The target is a nucleotidyl transferase AbiEii/AbiGii toxin family protein from Chloroflexota.

Target sequence: MIDATILNAFQQIYPELTNPGRKPINWAVTGSLGMVLHGMQMDIHDIDIQTDKEGAYEIERRLVRYLVKLVHFKASERIRSYFGAFEIVGIKIEVMGDMQHFLSDQQWDSPVRLESCRDWVDYADMHIPVMTLEHEAKAYQKMGRTAKAETIQNFLLKK

Starting minibinder: VSIETLRRIESILEAIYDEIREALDELEGDDDEDVEELEALLEDVLKAFAAVQKAIERAKRRRRR

The predicted pose of the binder on its target:
Amino acid sequence: MIDATILNAFQQIYPELTNPGRKPINWAVTGSLGMVLHGMQMDIHDIDIQTDKEGAYEIERRLVRYLVKLVHFKASERIRSYFGAFEIVGIKIEVMGDMQHFLSDQQWDSPVRLESCRDWVDYADMHIPVMTLEHEAKAYQKMGRTAKAETIQNFLLKK
Amino acid sequence: VSIETLRRIESILEAIYDEIREALDELEGDDDEDVEELEALLEDVLKAFAAVQKAIERAKRRRRR
Repeated sequence: MIDATILNAFQQIYPELTNPGRKPINWAVTGSLGMVLHGMQMDIHDIDIQTDKEGAYEIERRLVRYLVKLVHFKASERIRSYFGAFEIVGIKIEVMGDMQHFLSDQQWDSPVRLESCRDWVDYADMHIPVMTLEHEAKAYQKMGRTAKAETIQNFLLKK
Repeated sequence: VSIETLRRIESILEAIYDEIREALDELEGDDDEDVEELEALLEDVLKAFAAVQKAIERAKRRRRR
């Protein structure tokens, strides 16, 4: 179901993100791994995590030995976030805090509220927070990626 | 070194990390040279985090014996 190398990489970060002896991080899996966790079939090449700004900084500190790119505010035409990058066993891990989507020529939406668009999926003895497919479809529509959004919407109709 | 001492050091490093992050936030969109300097300082702080985290793990293993 999930490639062994991807699973190995995720199993290394999961305990750091869920450590009960440390302050909690507000996070969820997004992107292709998230879609596969919901039952979609596709290739997974990297791991994408949504979080808030403080969560991105906390993840950076916890995953410092894998750090590739310091967390920094990164903006494109359609999305912006506090972005950081890591690499574990050859797998890229991307972290995006306070993800925002461009709604109009000059207007960005509020940061994504993870608690309102997150599901929980059990996999390989992990209880994983994952962005809902409904959220992902809307996000792709906002980015102008209508083909990707339609793929997700068609999957949701078959459930 | 005791786990309690190491955790106090970790807390101090977090405060330093926060100060550097606040400085970077004030420079967002500004001079690349200032950003690079603060990012270099942040990298040194993160190396210290890694060292303290390793020391805590070693101390936990010794205590469990």

All structures here are models, and every binding outcome is a prediction drawn from them, not a measurement.

Round one applies R21Y+E36K+F49Y to the starting design, our first incumbent. In the binder's first helix, R21 lies against target Y57 and V71, salt-bridges to target E60 and hydrogen-bonds to the V71 backbone. In the second helix, F49 rests on target R61, while E36 has no lasting contact. The variant is predicted to bind far more weakly. It has no reliable placement on the target, so we cannot tell which substitution is responsible.

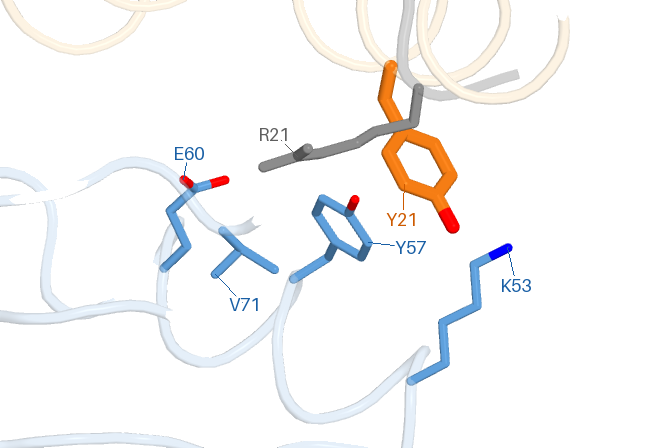
Binder R21Y near target K53, Y57, E60 and V71, with the old side chain gray, the new one orange and target residues blue. Only one of the repeated predictions is pictured each time, with dashes for its possible hydrogen bonds; the description keeps to bonds found in a majority of the models.

Round two tries E10H+E14Q+D18S, all in the first helix. E10 pairs with target R22, E14 pairs with target K23 and R61, and D18 grazes target R61. Together, these substitutions are predicted to weaken binding sharply. No dependable complex emerges, plausibly because acidic side chains have been stripped from opposite a basic patch.

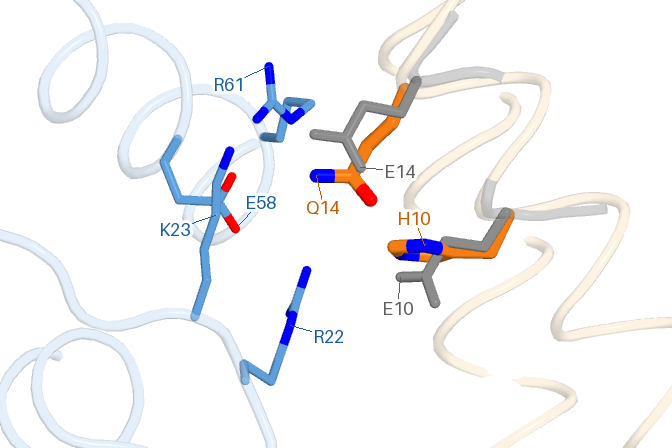
E14Q and E10H, overlaid on the incumbent's pose, near target R22, K23, E58 and R61.

Round three is Y17H+Q53V+K54G. Binder Y17 lies against target Y57 and R61 and hydrogen-bonds to target E60. Binder Q53 bonds to the target R61 backbone, and K54 has no regular partner. The combination is computed to be highly unfavorable, leaving the pose uncertain. Valine and glycine side by side may destabilize the second helix.

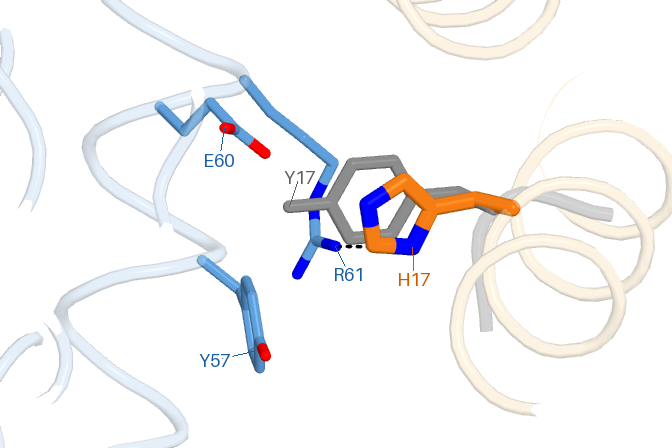
Y17H beside target Y57, E60 and R61.

Round four brings Y17H+R21Y+E28I+F49Y. Y17 and R21 both bond to target E60, F49 rests on target R61, and E28, in the binder's loop, has no steady contact. This design is predicted to bind more tightly and becomes the incumbent.

H17 keeps the old contacts and adds a hydrogen bond to target R61. Y21 lies against target Y57, E60 and V71, hydrogen-bonding to E60 and the V71 backbone. I28 reaches target F73, and Y49 adds a hydrogen bond to target R22. Elsewhere, binder E14 trades its salt bridge with target R61 for one with R22, binder D25 bonds to target Y82, binder A50 meets target V64, and binder Q53 loses its backbone bond.

The gain probably reflects added nonpolar contact along with new hydrogen bonds. Notice that Y17H, R21Y and F49Y all appeared in losing variants: a substitution's fate depends on its company.

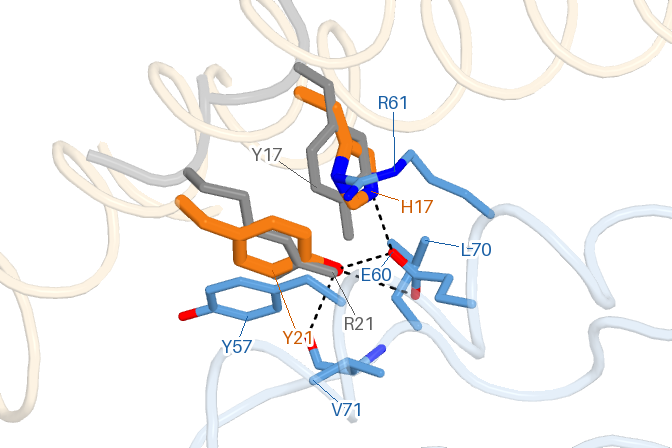
R21Y and Y17H among target Y57, E60, R61, L70 and V71.

Round five tests E14A+H17F+E39S. E14 pairs with target R22, H17 bonds to target E60 and R61, and E39, in the second helix, leans on target L70. Much weaker binding is predicted, with no trustworthy pose. Alanine cannot form the salt bridge and phenylalanine cannot form the hydrogen bonds, and either loss could matter.

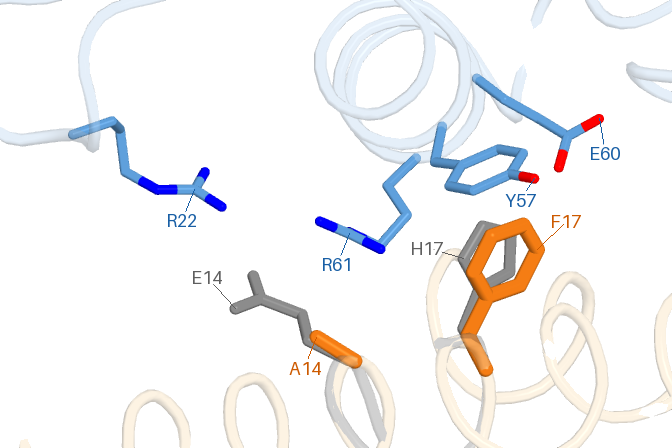
H17F and E14A, overlaid on the incumbent's pose, near target R22, Y57, E60 and R61.

In round six we have D18E+L46E. D18 now salt-bridges to target R61, and L46, in the second helix, sits against target E60 and V64. The pair is computed to be strongly unfavorable, and the binder finds no settled position. A likely cause is a carboxylate placed between a valine and another acid, though the longer side chain at 18 may contribute.

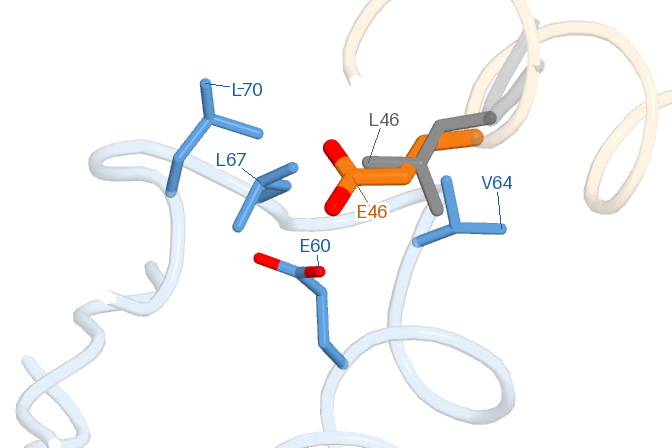
L46E, overlaid on the incumbent's pose, near target E60, V64, L67 and L70.

Round seven makes H17N+E57K. H17 lies against target Y57 and bonds to target E60 and R61, while binder E57 has no steady partner. This is predicted to weaken binding greatly. N17 only brushes target R61, and binder K57 sits near the like charge of target R65. Binder Y21 also loses target V71, and binder A50 loses target V64. Asparagine may be too small to stand in for the ring, with repulsion adding to the cost.

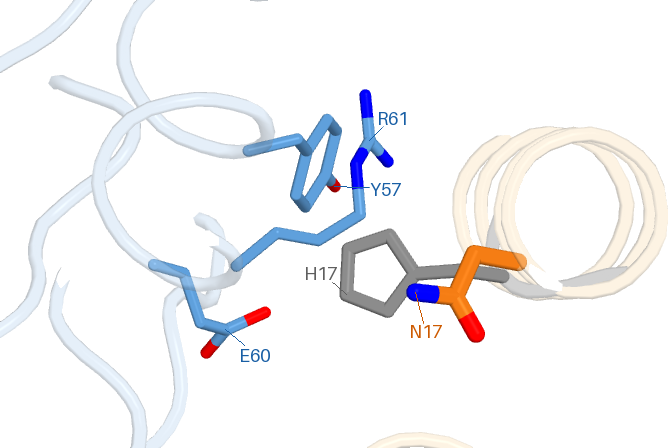
H17N beside target Y57, E60 and R61.

Round eight is R7E+E14N+E57D. Binder R7 sits near the like-charged target R22, E14 pairs with that arginine and touches target R61, and binder E57 is free. The variant is predicted to bind more weakly. Neither E7 nor D57 finds a partner. N14 still touches target R61, but the salt bridge is gone, as is the bond from binder Y49 to target R22. Losing hold of that arginine seems to outweigh any relief of repulsion.

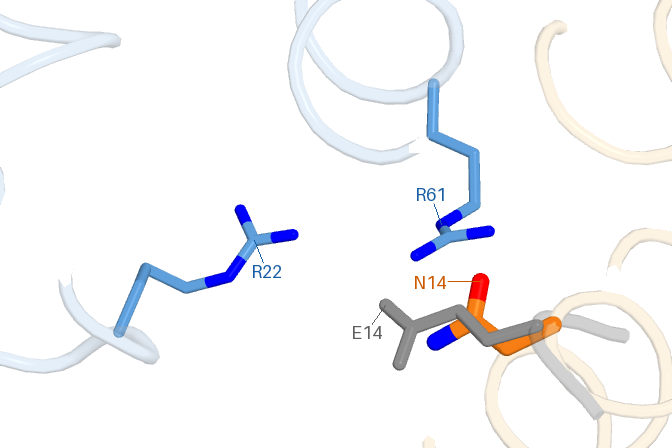
E14N with target R22 and R61.

Round nine tries V1M+E39Y. V1, at the binder's tip, makes no steady contact, and E39 leans on target L70. The change is computed to be favorable, and we carry both substitutions forward. M1 stays free, whereas Y39 lies against H72 on a target strand. That ring contact is the likelier explanation, although it is not tested alone.

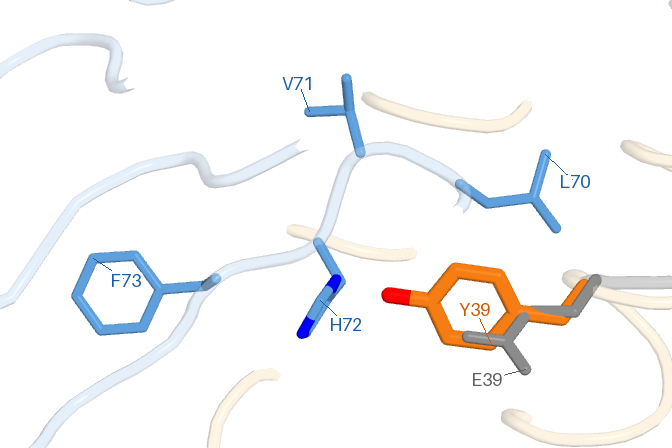
E39Y near target L70, V71, H72 and F73.

Round ten introduces I3L+A23R+A50G. Binder I3 and A23, in the first helix, have no regular target contact, and A50, in the second, touches target V64. The set is predicted to strengthen binding, giving a new incumbent. Binder L3 and R23 gain no partners, and G50 only skims target V64, so the contacts do not explain the improvement.

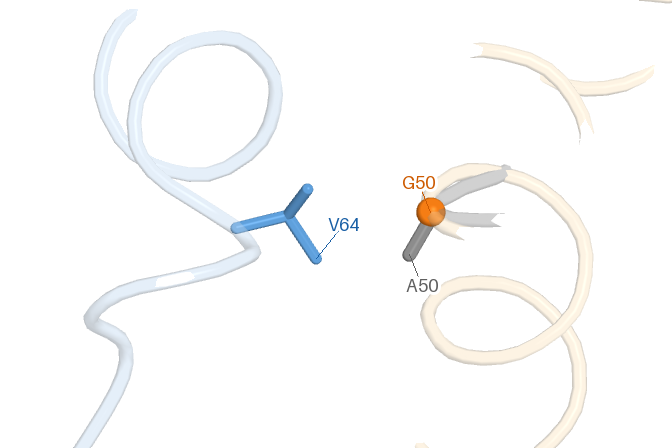
A50G beside target V64.

Round eleven combines D25E+I28L+Y39F+Y49L. D25 pairs with target K53 and bonds to target Y82, I28 meets target F73, Y39 meets target H72, and Y49 engages target R22 and R61. Binding is predicted to be far weaker, with no credible pose. Most of these substitutions look mild, but together they may disturb the fit across the interface, and leucine cannot supply the hydrogen bond of Y49.

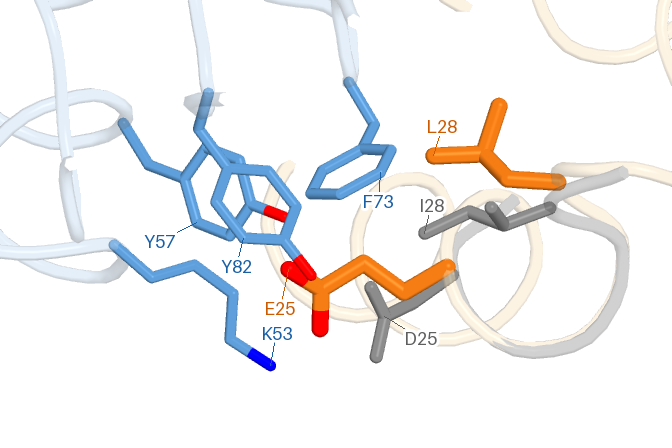
D25E and I28L, overlaid on the incumbent's pose, near target K53, Y57, F73 and Y82.

Round twelve is D25N+L46K. D25 holds target K53 and Y82, and L46 lies against target E60 and V64. The design is predicted to bind much more weakly, and its placement is unresolved. Asparagine gives up a salt bridge. Lysine might in principle pair with target E60, but like glutamate earlier, it probably suits this partly nonpolar spot poorly.

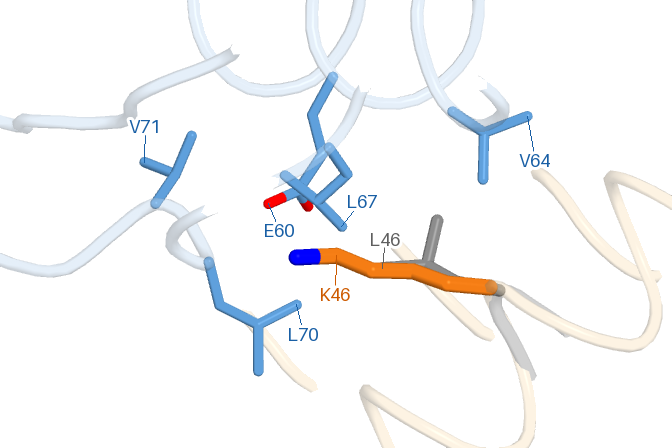
L46K, overlaid on the incumbent's pose, near target E60, V64, L67, L70 and V71.

Round thirteen pairs I28L+L42D. I28 touches target F73, and L42, in the second helix, rests against target L70. These substitutions are computed to be very unfavorable, and no convincing complex results. Replacing a leucine-to-leucine contact with a charge is the natural suspect, but I28L has now featured in two losses and cannot be cleared.

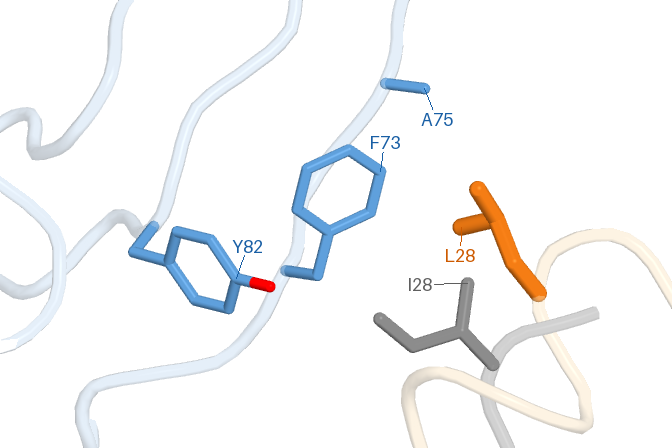
I28L near target F73, A75 and Y82.

Round fourteen tests R7Q+E19A, at first-helix positions with no steady target contact in the incumbent. Predicted binding is essentially unchanged, and the incumbent stays. Neither new residue engages the target, which suggests that these positions have some freedom.

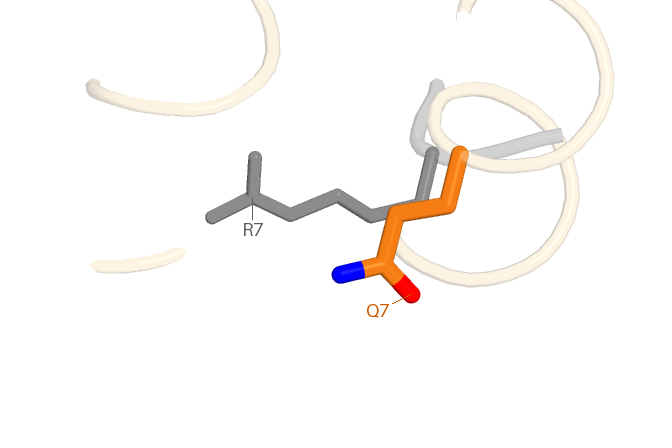
R7Q, with no target residue close enough to be drawn.

Round fifteen makes E10K+Y39F. E10 just grazes target R22, and Y39 lies against target H72. This is predicted to weaken binding severely, with no reliable pose. The lysine may repel target R22, or the tyrosine hydroxyl may matter more than its contacts suggest.

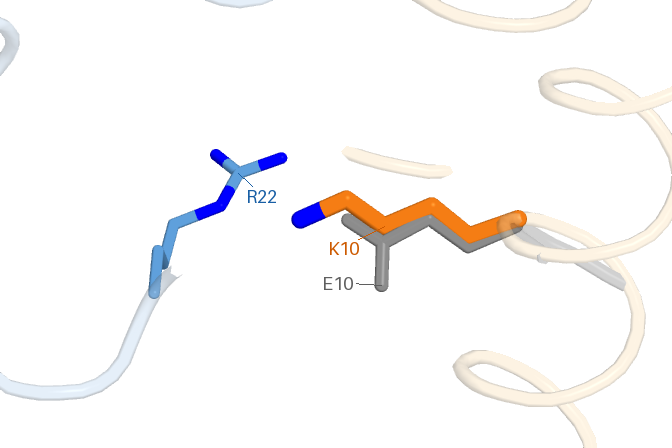
E10K, overlaid on the incumbent's pose, near target R22.

Round sixteen applies E14L+D25A+Y39F+L46K. E14 and D25 salt-bridge to target R22 and K53 respectively, Y39 meets target H72, and L46 touches target E60 and V64. The variant is predicted to bind far more weakly, and the model cannot place it with assurance. Removing those salt bridges while charging a nonpolar position offers ample possible causes.

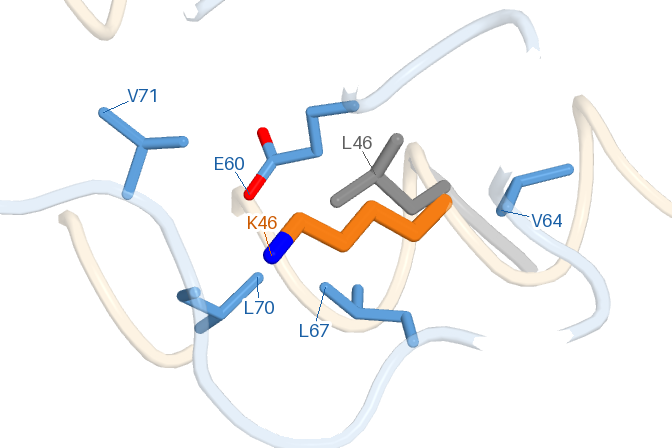
L46K in this variant, overlaid on the incumbent's pose, near target E60, V64, L67, L70 and V71.

The best design is therefore the incumbent from round ten, carrying V1M+I3L+Y17H+R21Y+A23R+E28I+E39Y+F49Y+A50G. It is predicted to bind far more tightly than the start, with a confidently modeled interface.

Final sequence: MSLETLRRIESILEAIHDEIYERLDELIGDDDEDVEELYALLEDVLKAYGAVQKAIERAKRRRRR

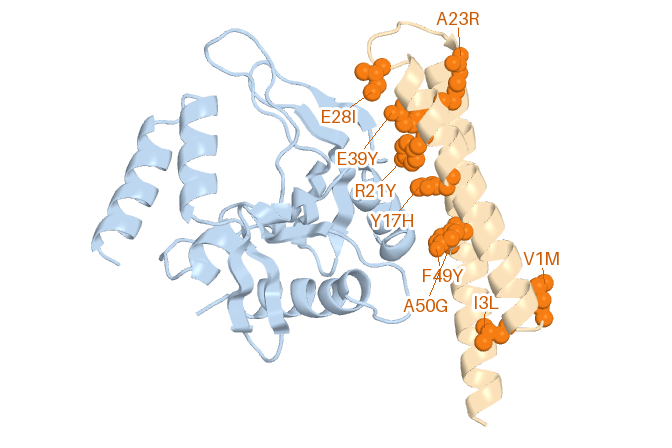
The final complex, with the target pale blue, the binder pale orange and side chains that differ from the start as orange spheres.

So what does this target want? The predictions favor acids at binder positions 14, 18 and 25, facing target R22, R61 and K53 respectively. They favor rings that also hydrogen-bond: binder H17 and Y21 around target Y57 and E60, and binder Y49 at target R22 and R61. They also favor nonpolar contact, with binder I28 on target F73, Y39 on target H72, L42 and the stem of E43 on target L70, and L46 on target V64.

They disfavor variants that neutralize binder position 14 or 25, put a charge at 42 or 46, or bring lysine near the target's arginines. Even I28L and Y39F appear only in losing designs. Since every round changes several residues, these preferences are inferences from combinations.